# Design review: a minibinder against a Paenibacillus thioesterase

The surface under review, on a thioesterase from Paenibacillus, spans the helical N-terminal region, neighbouring strands, and a later helix with its trailing loop. It mixes aromatic and aliphatic side chains with polar and charged ones.

Target sequence: MSNEQNLQWDELEARAQSSFWGYLGCELVHADEKEVILRLDAKAHHLNMIGIVHGGVLSSLLDNAMGIAASEYKQDPNIVTGSLNVNFLRPMKAGILEVRAHVVHATKRVLTLQGTVVNEHGELGTMATGTFHVRGQRAGG

Starting binder: NYLIESARRAVRRIRRNPRTFMFVLLQLRHLRRRLPSFPPEDAREARAILEEFLAYYRANREVFAEIDRELR

Predicted structure:
């Protein structure tokens, strides 16, 4: 690759690493119109003051997984979160977390999604529902 | 090569769903950092994938700028 391409890659990678998602460190394992799967190896910096995975981390994982699932379903990247209702069923410890999300119901402009977070033993720790909206197209950009 | 196959799927995915942009960048970073350790044939294929993505990104900067704003 050329020096110009390498500089452009360095810039893009720095943007990705400095973003919330780069700092969070999660992986997109799978995405299609039926299901989205994210994986996070939760470390010390993902934990709250009592030593379990921070609720904000879990909520962010679910919101992102659902948003991708909505976009996959509509084949449209212009999807925004309308609402997110998260239920923290049990404390989740550091280690491997698997996040799954799928569309439950869709109209032309509104999608309803479900998502879960399980630990490496397959135990359900967090579940959520969310509504997502297809944004209107803007004229001229 | 698992990394190459994973990266190809990621680039195909971003064409279909640009919302995965940041995840794809992080995945391609991993491929790019492993590039020096690949046999010549794999290295050529990996570079082609990276160049393909960069060309797509350049051609669609307005789409990615909008998504980047939403992801922040």

All structures and binding changes described here are computational predictions, not experimental observations. The helical, 72-residue starting binder has no reliably modelled position on the target. Each candidate is made from, and compared with, the best design so far, called the incumbent.

## Phe53 to Met

With Phe53 to Met, in binder helix 3, predicted recognition of the target is about unchanged. Neither the aromatic nor the flexible side chain yields a dependable complex, so there are no contacts to compare. Phe53 stays.

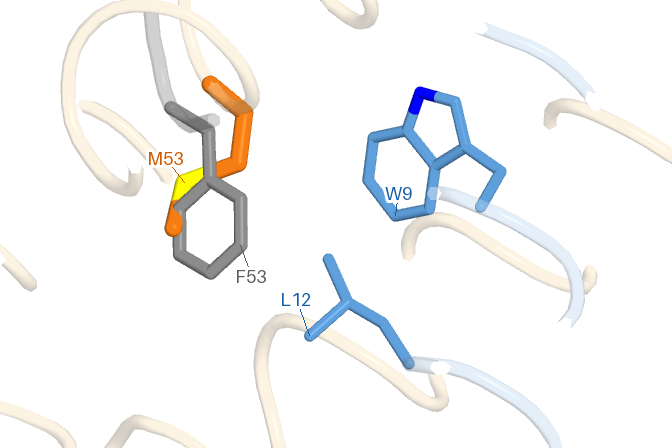
Phe53 to Met, with the old side chain gray, the new one orange, and target Trp9 and Leu12 blue. Throughout, dashed lines are the polar contacts of just the one model drawn; the text goes by what most predictions agree on, which may be fewer bonds.

## Arg61 to Pro

Arg61 to Pro, in helix 4, is expected to leave the binder better able to bind the target. The binder now takes a defined position, yet Pro61 makes no consistent target contact. Proline restricts the backbone, so it may act through the binder's shape. This candidate becomes the incumbent.

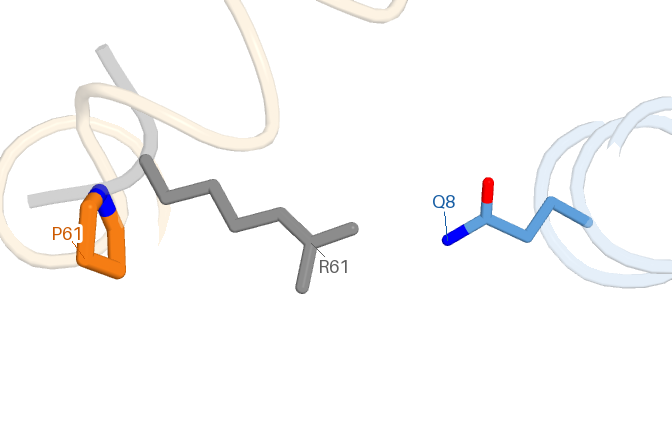
Arg61 to Pro, shown with target Gln8.

## Met22 to Leu

Met22 to Leu, in helix 2, renders the binder less potent in predicted binding. Met22 rests against target Ala16 and Ser19, whereas the leucine variant cannot be placed reliably. A branched side chain may fit here less well than pliable methionine, which stays.

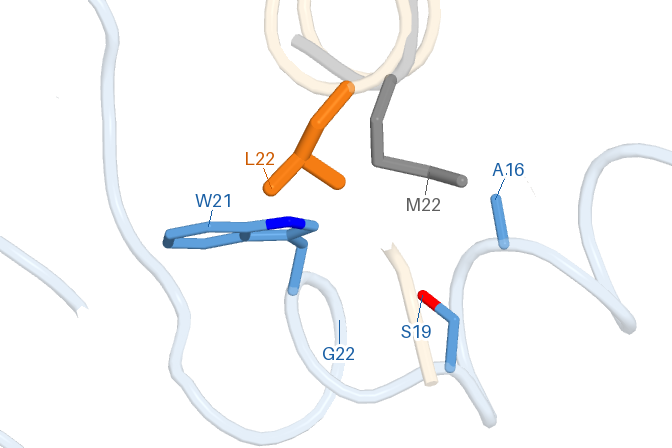
Met22 to Leu, overlaid on the earlier pose, with target Ala16, Ser19, Trp21 and Gly22.

## Arg19 to Gln, His30 to Tyr and Asp68 to Glu

The candidate combining Arg19 to Gln, His30 to Tyr and Asp68 to Glu is predicted to bind far better. In a binder loop, Arg19's hydrogen bond to the target's Ile79 backbone gives way to Gln19 lying against target Pro77. Tyr30, in helix 2, covers target strand residues Glu27, Val29 and Arg39, and the longer Glu68, in helix 4, forms a salt bridge with target Arg15. Neither His30 nor Asp68 holds a stable contact.

The binder also shifts, and its Tyr2 and Ser6 gain hydrogen bonds to target His30. No single substitution can take the credit, and all three carry forward.

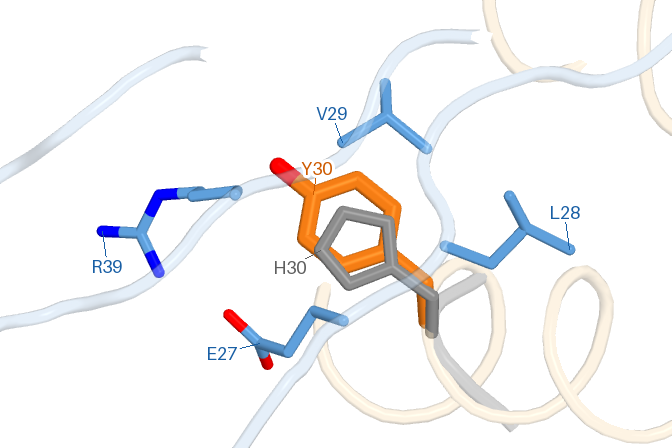
His30 to Tyr, with the old binder overlaid on the new pose beside target Glu27, Leu28, Val29 and Arg39.

## Leu26 to Ser

Introduced into the incumbent, Leu26 to Ser produces a large loss in computed binding. Leu26, in helix 2, nestles against target Ala16, Trp21 and Leu28. Serine still touches Trp21 and hydrogen-bonds to it and to the Leu28 backbone, but these bonds apparently cannot replace the nonpolar bulk. Contacts elsewhere also rearrange. Leu26 stays.

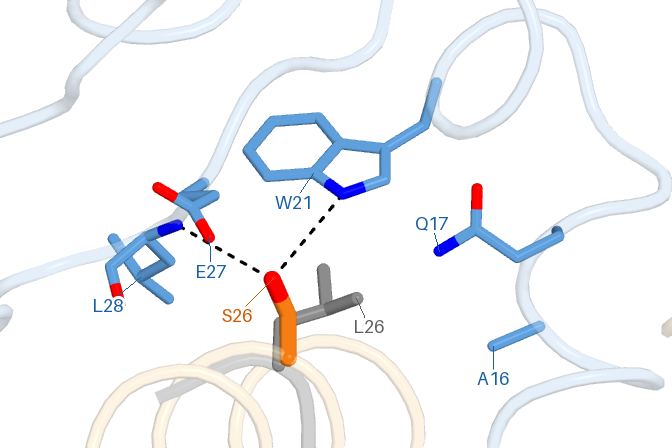
Leu26 to Ser among target Ala16, Gln17, Trp21, Glu27 and Leu28.

## Arg33 to Ala

Modelling suggests that, with Arg33 to Ala, the binder loses much of its affinity. Arg33, in helix 2, forms a salt bridge with target Glu27. Alanine has neither the charge nor the reach for this, which may explain why the complex becomes uncertain. Arg33 is kept.

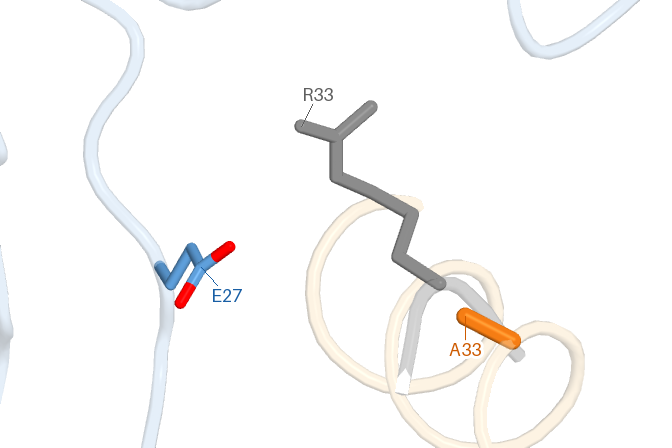
Arg33 to Ala, shown with target Glu27.

## Arg32 to Met, Glu51 to Met and Arg58 to Lys

With Arg32 to Met, Glu51 to Met and Arg58 to Lys together, predicted recognition is far poorer. Arg32, in helix 2, pairs with target Asp10 and Glu13, hydrogen-bonds to Asn6 and lies against Met1 and Trp9. Met32 only grazes Trp9. In helix 3, Met51 presses on target Met1, which Glu51 merely brushes, while Lys58 trades contact with target Gln8 for a salt bridge to Glu4.

The binder shifts as well. Losing the Arg32 network is a plausible cause, although this candidate does not isolate it. None of the three is kept.

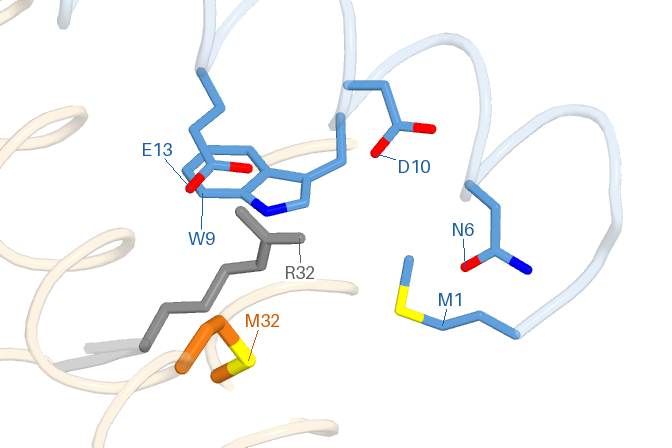
Arg32 to Met, with target Met1, Asn6, Trp9, Asp10 and Glu13.

## Glu51 to Pro

Glu51 to Pro is expected to leave the binder far less able to bind. Glu51 only skims target Met1 and Gln5, so its contacts hardly explain why the variant has no dependable placement. More likely, proline distorts helix 3, since it lacks a backbone hydrogen-bond donor. Glu51 stays.

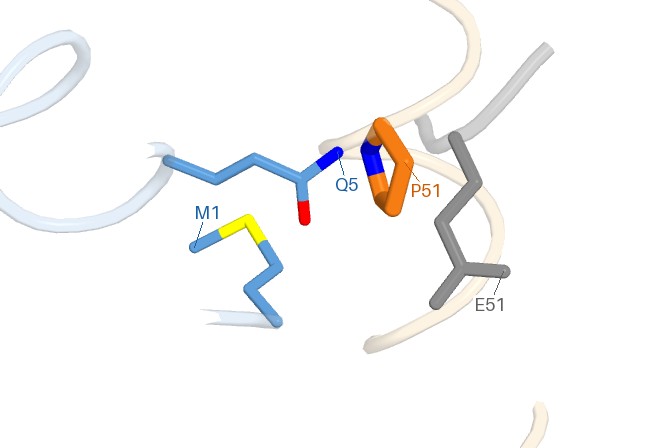
Glu51 to Pro, with target Met1 and Gln5.

## Leu71 to Arg

Leu71 to Arg, in the C-terminal loop, renders the binder more potent in predicted binding. Leucine has no lasting contact, and arginine only brushes target Arg15 and Ser18, too little to explain the gain. A polar residue may simply suit this peripheral position. Arg71 joins the incumbent.

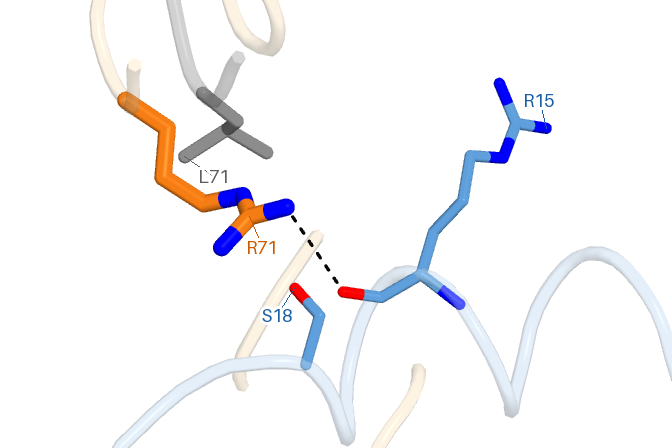
Leu71 to Arg, with target Arg15 and Ser18.

## Gln27 to Leu

The Gln27 to Leu candidate binds far worse, according to the model. Gln27, in helix 2, sits against target Leu28 and His30, while leucine makes only glancing contact with target Leu28 and Glu72. The binder moves, and its Ser6 and Arg13 lose hydrogen bonds to target His30 and Ala31, respectively. The polar amide may help align the binder along this strand, and it is retained.

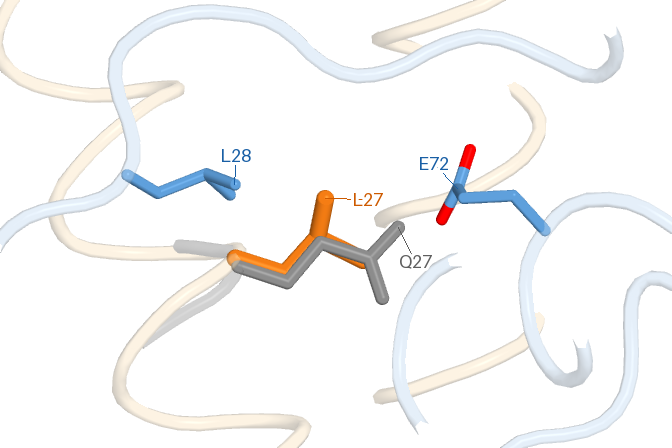
Gln27 to Leu, with the old binder overlaid on the new pose beside target Leu28 and Glu72.

## Leu28 to Pro, Leu50 to Ala and Arg71 to Gln

Introduced together, Leu28 to Pro, Leu50 to Ala and Arg71 to Gln produce a large loss in predicted binding. Both binder leucines lean on target Trp9, with Leu50 also meeting Met1, while Arg71 contributes little contact. The variant has no trustworthy pose. Proline may disrupt helix 2 and alanine may leave a gap beside helix 3, but the effects cannot be separated. All three are dropped.

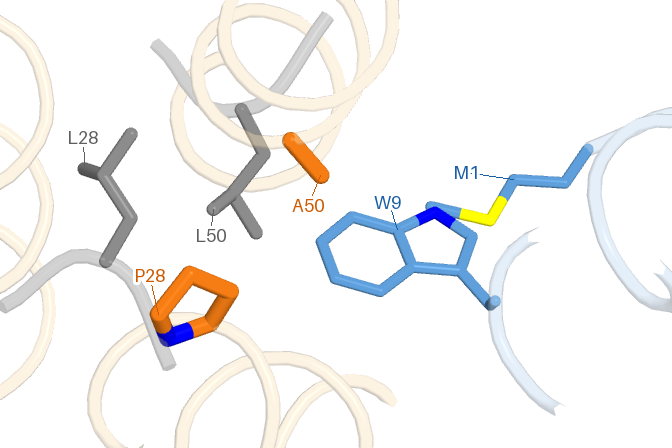
Leu50 to Ala and Leu28 to Pro, with target Met1 and Trp9.

## Arg13 to Phe

Modelling suggests a steep loss of affinity upon Arg13 to Phe. From helix 1, Arg13 hydrogen-bonds to the target's Ala31 backbone, lies against Asp32 and pairs with Glu72. The variant's position is uncertain, plausibly because phenylalanine offers this acidic patch neither charge nor a hydrogen-bond donor. Arg13 stays.

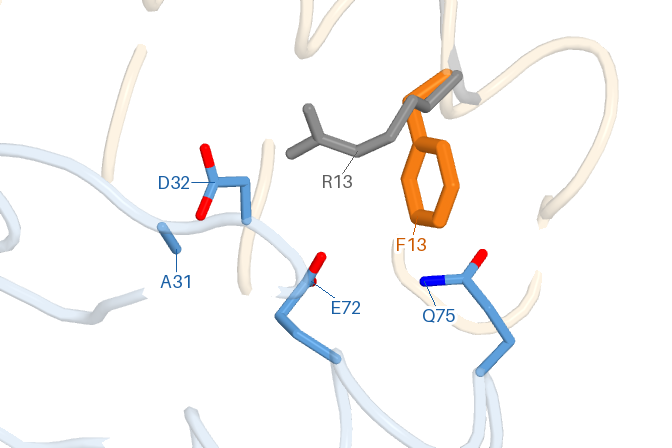
Arg13 to Phe, overlaid on the earlier pose, with target Ala31, Asp32, Glu72 and Gln75.

## Arg33 to Asn

In the Arg33 to Asn candidate, computed recognition is far poorer. As with alanine, no reliable complex emerges. Both replacements are short and neutral, suggesting that target Glu27 calls for a long, positive partner and that polarity alone is insufficient. Arg33 remains.

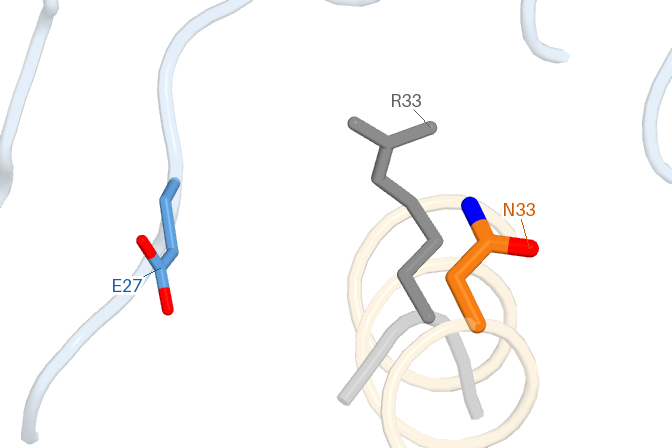
Arg33 to Asn, shown with target Glu27.

## Arg9 to Thr

Arg9 to Thr is expected to leave the binder much less able to bind. Arg9 lightly touches target His30 and Asp32, whereas threonine holds no contact, and binder Arg13 also parts from Asp32. These changes seem small for such a loss, so the missing charge or threonine's poor fit in helix 1 may contribute. Arg9 is kept.

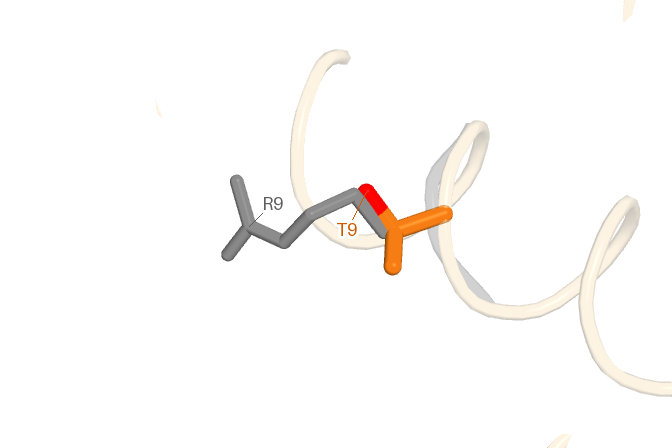
Arg9 to Thr, with the old binder overlaid on the new pose and no target residue near enough to draw.

## Thr20 to Met

Thr20 to Met renders the binder more potent in modelled binding. From its loop, threonine scarcely reaches target Glu72, while methionine extends across Ser71, Glu72, Gln75 and Asp76. Binder Phe23 also gains contact with target Pro77. The longer side chain probably fills space where the target's helix turns into a loop. Met20 carries forward.

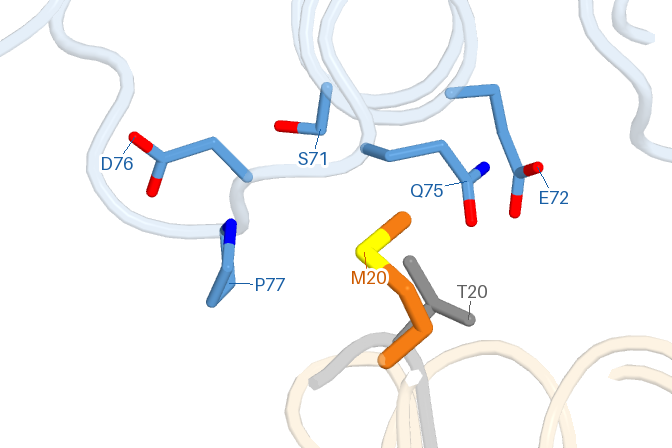
Thr20 to Met, with target Ser71, Glu72, Gln75, Asp76 and Pro77.

## Arg58 to Glu

The Arg58 to Glu candidate is predicted to bind about as well as the incumbent. Both side chains hydrogen-bond from helix 3 to target Gln8, although only arginine also rests against it. The sign of the charge seems to matter little here. The incumbent keeps Arg58.

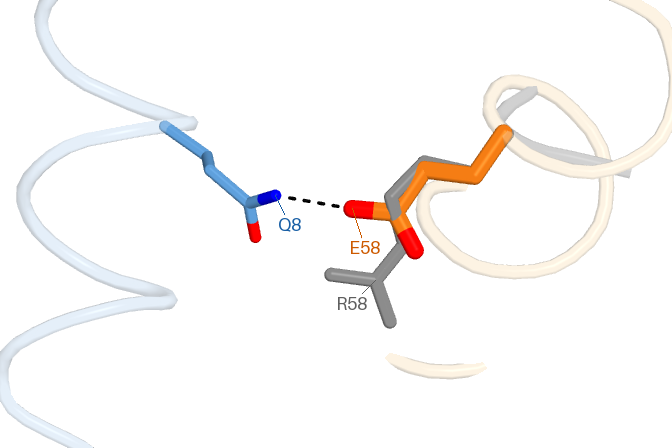
Arg58 to Glu, shown with target Gln8.

## The resulting design and what the target wants

The best design carries Arg19 to Gln, Thr20 to Met, His30 to Tyr, Arg61 to Pro, Asp68 to Glu and Leu71 to Arg. It is predicted to bind far better than the start, through a confidently modelled interface.

Final binder: NYLIESARRAVRRIRRNPQMFMFVLLQLRYLRRRLPSFPPEDAREARAILEEFLAYYRANPEVFAEIERERR

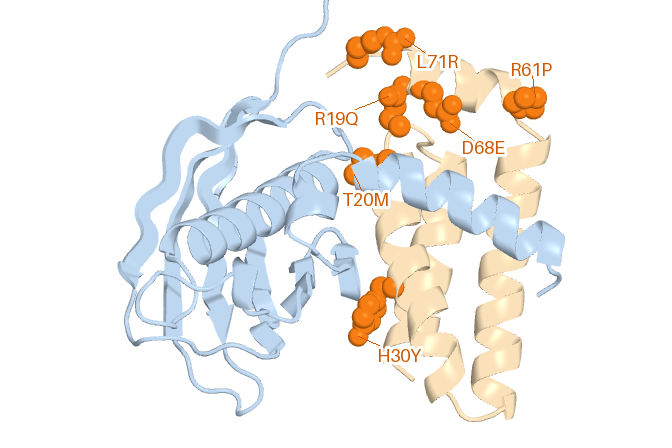
The whole final complex, with the target pale blue, the binder pale orange, and side chains that differ from the start as orange spheres.

The predictions favor a nonpolar core centred on binder helix 2. Met22, Leu25 and Leu26 gather around target Ala16, while binder Leu28, joined by Leu50 and Phe53 from helix 3, covers target Trp9. A long, flexible Met20 and an aromatic Phe23 extend the packing toward target Ser71 and the following loop.

Around that core, they favor arginines facing the target's acids: binder Arg9 and Arg13 near Asp32, Arg32 at Asp10 and Glu13, and Arg33 at Glu27. Binder Tyr2, Ser6 and Gln27 provide polar partners for target His30. Binder Tyr30 on the strands and Glu68 opposite target Arg15 are supported only as a set with Gln19. Pro61 and Arg71 are favored despite little or no contact, and position 58 accepts either charge.

The predictions argue against short or neutral replacements for the acid-facing arginines, serine at 26, and leucine at 22 or 27. They also caution against proline within the contacting stretches of helices 2 and 3, even where the original side chain hardly meets the target.